Mutations in a minibinder against phage tail assembly protein

Target, phage tail assembly protein: MTDRIHYSLQYPYALGSGEMLNRVTLSRLKVSDIKAVRRLSENANDWDSLLIARMTGLIPEDIDSMDLVDYQQLQGHFRQFAGLDALAEGAASGAGAVGEMVPLAAE

Starting binder: MEELIKELIKLVDSSDESIDDLIRDVIDLIREYARREGAAKSASLVYKKEGDNANFAFIGGGMILYFMILRDSDGEYIFFAMLMPNSQ

All structures and effects on binding were computed rather than measured, with each outcome reflecting how a predicted interface was judged.

In the first trial, the S44A, D72E, D74Y variant was predicted to bind about as well as the starting design, which remained the incumbent, or best design so far. Binder Glu72 kept the aspartate's salt bridge to target Lys35, suggesting that either acid served. Position 44 still only grazed the target, and position 74 made no steady contact.

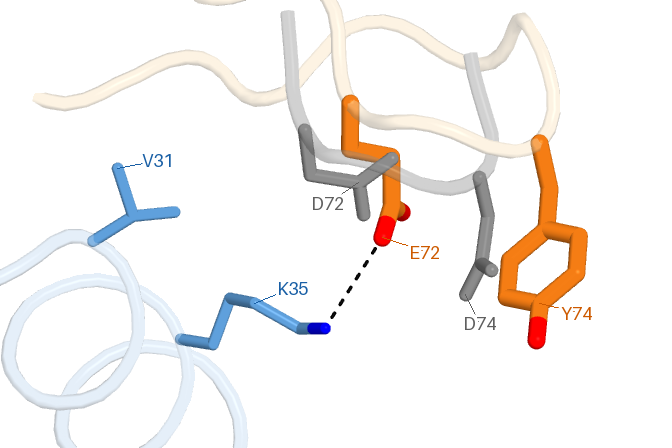
D72E and D74Y with target Val31 and Lys35, showing old side chains in gray, new ones in orange and target residues in blue. Each close-up shows one of several predicted models, with close polar atoms joined by dashes; the discussion ignores those that don't recur across predictions.

The set R31K, Y47F and I78V matched the incumbent in predicted binding and was not kept. The binder lost side-chain hydrogen bonds from Arg31 to the backbone of target Pro103 and from Tyr47 to target Glu100, so neither seemed essential. Its Phe47 retained the backbone pairing with Glu100, and its Val78 still lay against target Lys35.

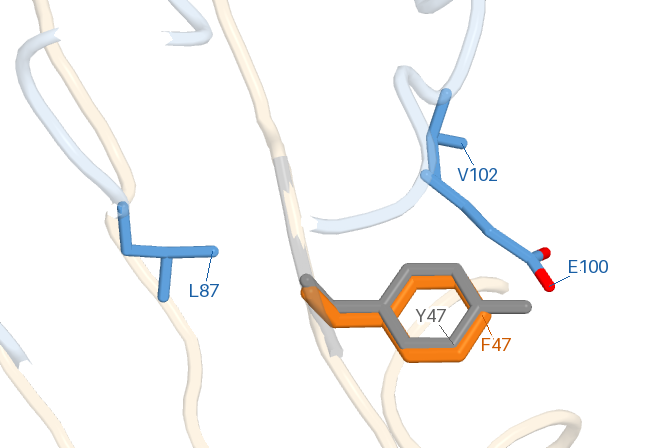
Y47F with target Leu87, Glu100 and Val102.

Versus the incumbent, M84Q was predicted to bind better, and it was carried forward. On the binder's fourth strand, Met84 had rested against target Gln75 and Arg79, whereas glutamine formed a hydrogen bond to Arg79. An amide probably suited this polar patch better than a hydrophobic side chain. Binder Met68 also gained contact with target Phe78.

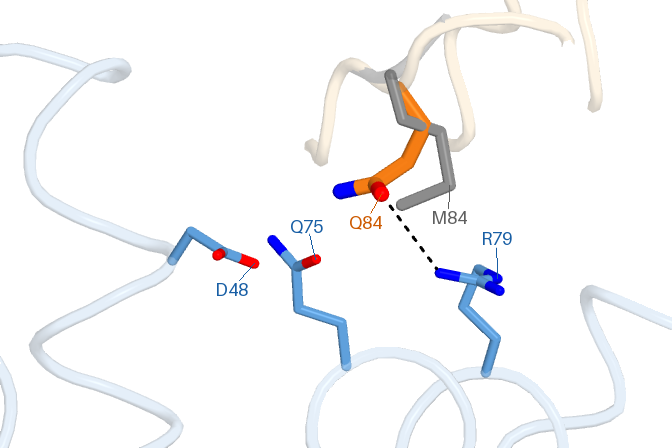
M84Q with target Asp48, Gln75 and Arg79.

The binder carrying I59F, I78L and F80A fell far below the incumbent in predicted binding. Its Phe80 had sat among target Ile34, Trp47, Leu51 and Phe78, but alanine reached only Ile34. Emptying this hydrophobic pocket was the likeliest cause, although binder position 59 also lost its faint contacts, and Leu78 added one with target Ile34.

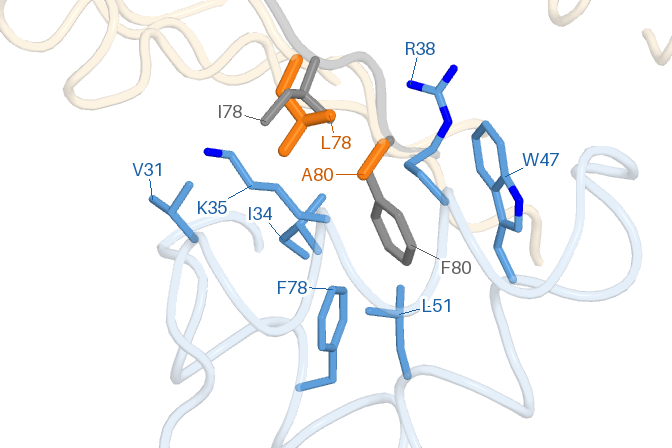
F80A and I78L with target Ile34, Lys35, Trp47, Leu51 and Phe78.

With D25K made, binding was expected to be comparable, and the incumbent stayed. Neither residue at this site on the binder's second helix made steady contact with the target, which probably explained the tolerance for a reversed charge.

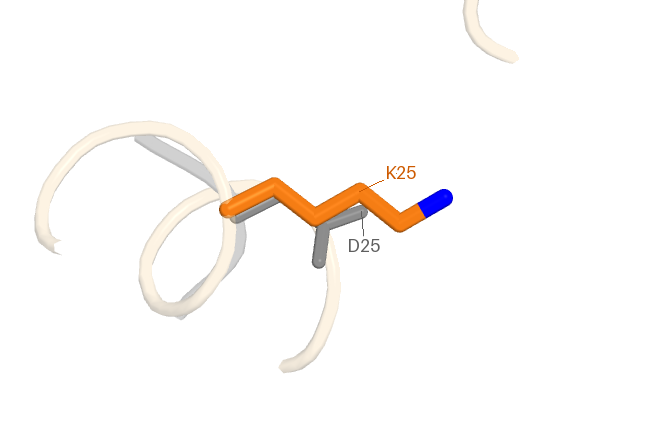
D25K, with no target residue close enough to draw.

The I5D, I78V, F80S variant was predicted to bind far worse. It could not be placed reliably on the target, so its new contacts were unknown. Since I78V had been tolerated earlier, suspicion fell on the small, polar serine replacing binder Phe80, and on the new charge in the first helix.

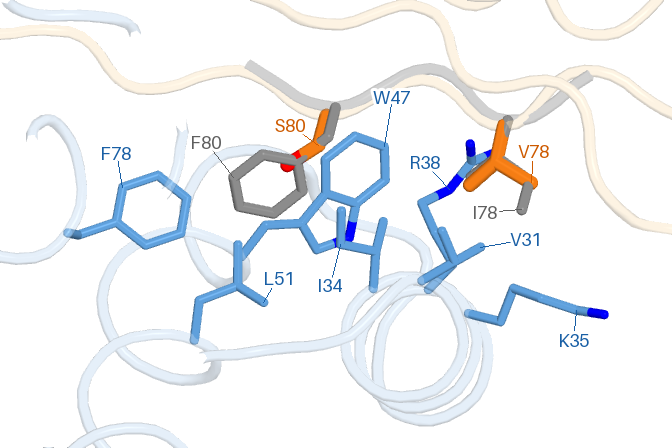
F80S and I78V with target Ile34, Lys35, Trp47, Leu51 and Phe78.

The set A40G, V46F and A57T underperformed the incumbent in modelled binding. On the binder's first strand, Val46 had fitted against target Leu87, Ala91 and the loop from Gly99 to Met101. Phenylalanine lost Ala91 and Gly99, perhaps because it was too bulky. Binder Thr57 also lost target Leu87, and Gly40 only brushed target Ala105, so the blame could not be apportioned.

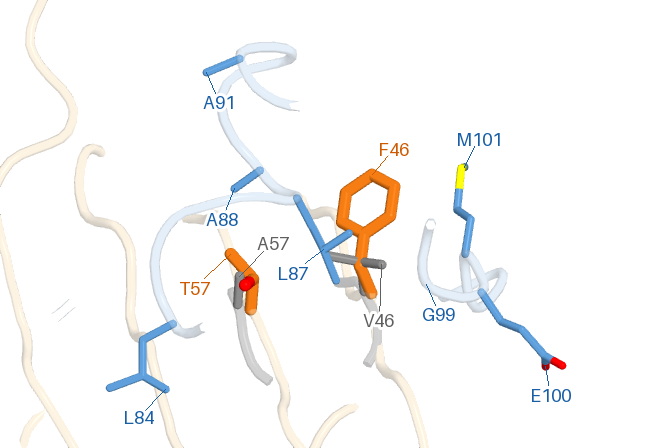
V46F and A57T with target Leu87, Ala88, Ala91, Gly99 and Met101.

Against the incumbent, S44R, V46A and N86F together gave better predicted binding, and all three were kept. Binder Arg44 and Phe86 reached target Ala91 and Ala92, respectively, where their predecessors had made little or no contact. The smaller Ala46 still touched target Leu87, Ala91 and Met101, and binder Ile59 settled against both alanines. Fuller coverage of this nonpolar helix face plausibly helped, though no mutation was tested alone.

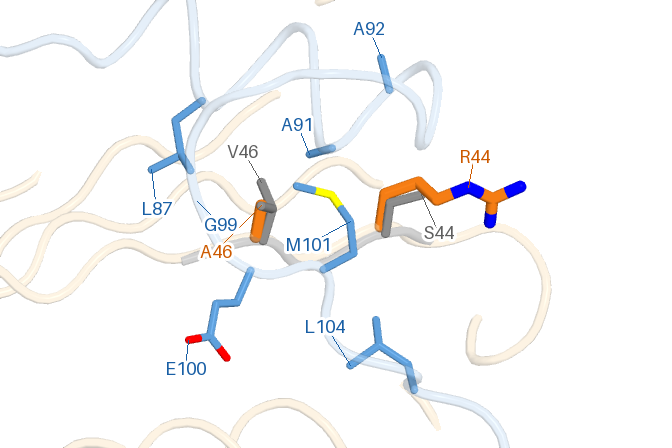
V46A and S44R with target Leu87, Ala91, Ala92 and Met101.

The binder carrying R24E, A39V and D74E was level with the incumbent in predicted binding and did not replace it. None of these helix and loop positions engaged the target steadily before or after, consistent with the neutral result.

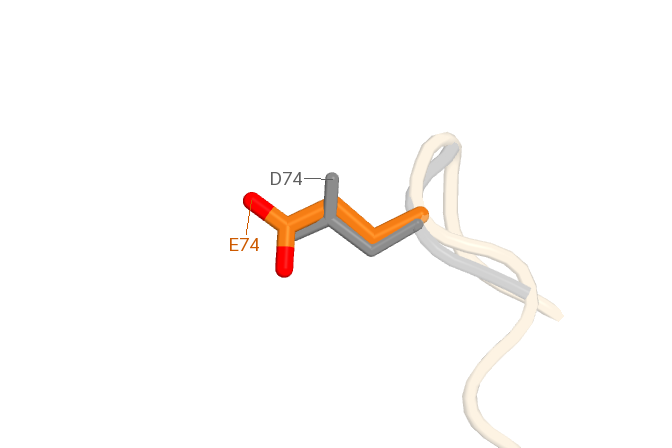
D74E, with no target residue near enough to be shown.

With K48M, Q84R and Q88A made, binding was expected to be poorer. Binder Arg84 formed a hydrogen bond to target Gln75, but gave up the one to target Arg79 and brought a positive charge close to it, making repulsion a plausible cause. Meanwhile, binder Met48 added contact with target Val98, and Ala88 lost a slight touch on target Ala92.

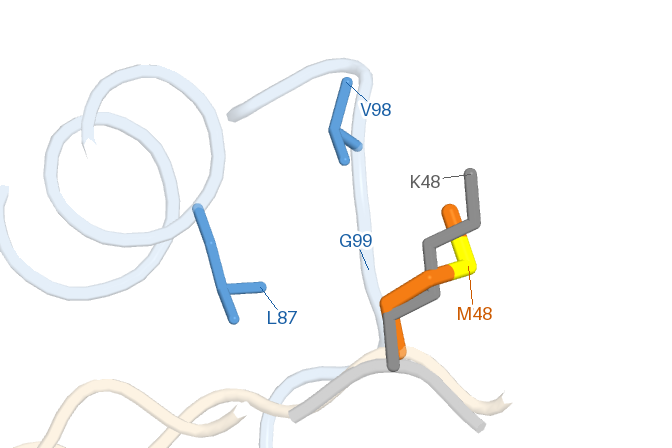
K48M with target Leu87, Val98 and Gly99.

The I5L, L70Y, F86M variant was predicted to bind worse. Methionine in the binder's terminal loop did not maintain Phe86's contact with target Ala92. Binder Tyr70 kept target Ile34 and added Val31, while position 5 still only skimmed target Ala44. The lost ring at position 86 may have mattered, but a cost from the larger tyrosine could not be excluded.

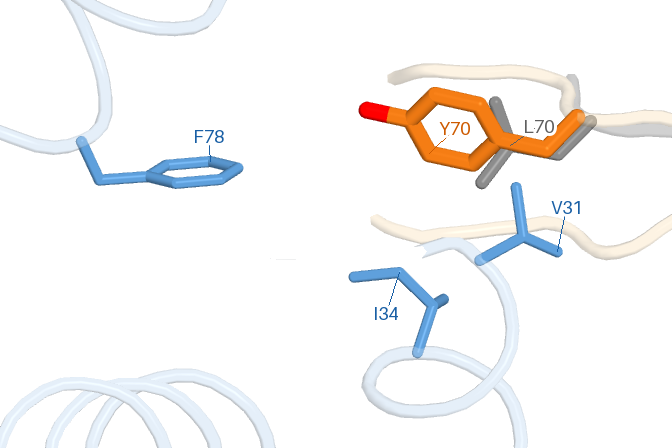
L70Y with target Val31, Ile34 and Phe78.

The set E50T, G60A and I78V outperformed the incumbent in predicted binding and was carried forward. The contacts did not explain this. Binder strand positions 50 and 60 had no steady partner on the target in either design, and Val78 lay against target Lys35 as isoleucine had.

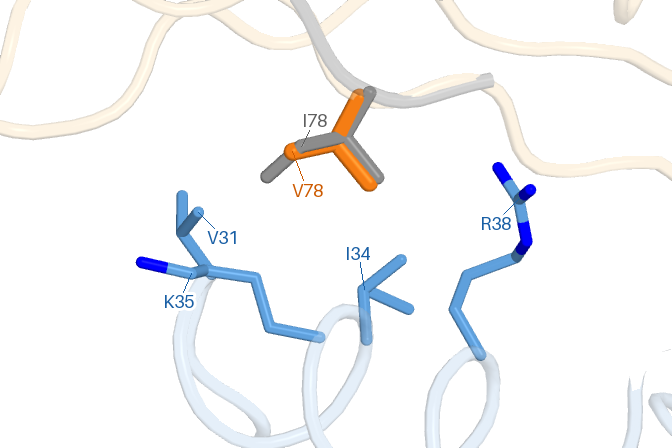
I78V with target Val31, Ile34, Lys35 and Arg38.

Versus the incumbent, the design with R31M, F56L and F79K was predicted to bind far worse. Binder Lys79 kept a backbone hydrogen bond to target Arg38, but placed a like charge beside it and lost the phenylalanine's contact with target Trp47. The salt bridge from binder Asp13 to Arg38 also disappeared. At the target's loop, binder Met31 lost the hydrogen bond to Pro103, and binder Leu45 came unpaired from target Val102. Position 56 remained marginal. Disruption around Arg38 and along the loop probably both contributed.

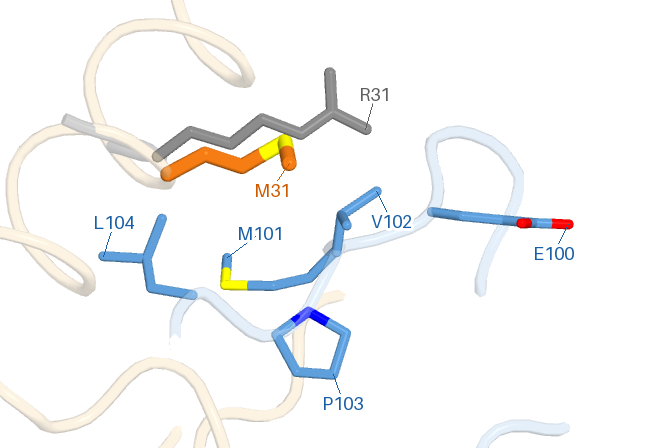
R31M with target Val102, Pro103 and Leu104.

The binder carrying A40G, K48R and Q84F trailed the incumbent in computed binding. Its Gln84 had by then been hydrogen bonding to both target Asp48 and Arg79, whereas phenylalanine merely leaned on target Gln75 and Arg79. This fitted a preference for the amide, although binder Gly40 again loosened contact with target Ala105, and position 48 shifted from target Gly99 to Val98.

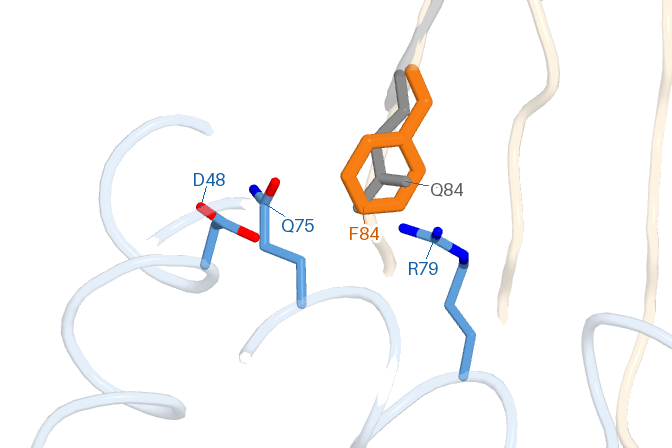
Q84F with target Asp48, Gln75 and Arg79.

With I27E, A57T and M82L made, binding was expected to be far poorer. Binder Ile27 had touched target Val102, a hydrophobic partner ill suited to glutamate. That contact vanished, as did the one from binder Leu45 to the same valine. Binder Thr57 lost the alanine's fit against target Leu87 and Ala88. Because Leu82 retained target Asp48 and Phe78, the other two mutations seemed the likelier causes.

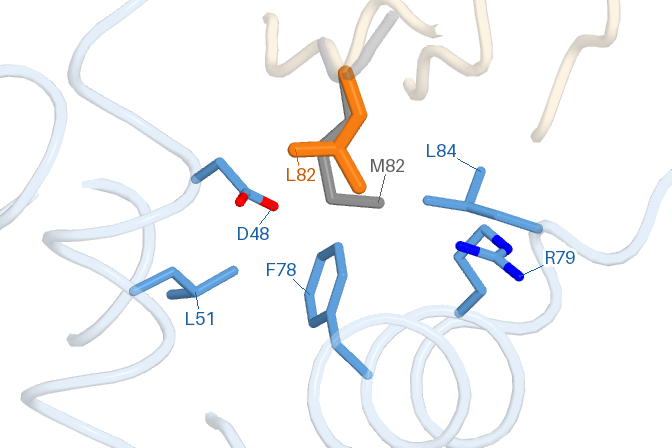
M82L with target Asp48, Leu51 and Phe78.

The A46S, I59T, V78I variant was predicted to bind far worse. Binder Ser46 replaced nonpolar contact with target Leu87 and Ala91 by hydrogen bonds to their backbone. Binder Thr59 hardly reached Ala91, whereas isoleucine had covered both it and Ala92. Hydroxyl groups were probably a poor exchange on this hydrophobic face. Position 78 kept its contact with target Lys35, though its reversion could also have contributed.

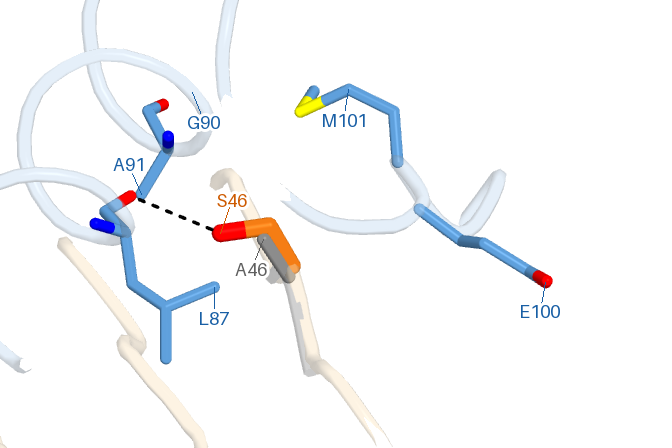
A46S with target Leu87, Ala91 and Met101.

The best design overall came from the twelfth trial and carried S44R, V46A, E50T, G60A, I78V, M84Q and N86F. It was predicted to bind far better than the start, with a confidently modelled interface.

Final binder: MEELIKELIKLVDSSDESIDDLIRDVIDLIREYARREGAAKSARLAYKKTGDNANFAFIAGGMILYFMILRDSDGEYVFFAMLQPFSQ

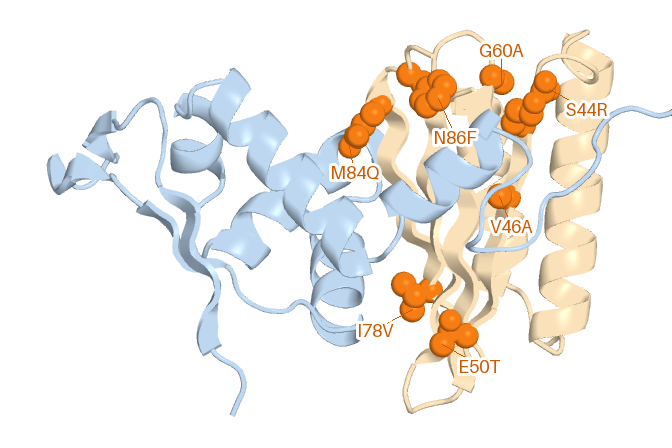
The final complex, with the target in pale blue, the binder in pale orange and side chains that differ from the start as orange spheres.

Overall, the predictions favored aromatic residues on the binder's fourth strand, with Phe80 among target Ile34, Trp47 and Leu51, and Phe79 against Trp47. They also favored a neutral amide at binder position 84, bonding to target Asp48 and Arg79, the only gain traced to a single mutation. Binder acids at positions 13 and 72 complemented target Arg38 and Lys35.

Along the target helix from Leu87 to Ala92, the favored binder had small nonpolar residues at 46 and 57, larger hydrophobic ones at 59 and 86, and arginine's long side chain at 44. It held the target's loop through backbone pairing from positions 45 and 47, supported by hydrophobic Ile27. Although the evidence came from grouped mutations, the predictions argued against shrinking binder position 80, placing positive charge at 79 or 84 beside the target's arginines, adding bulk at 46, using glycine at 40, or making 27, 46, 57 or 59 polar.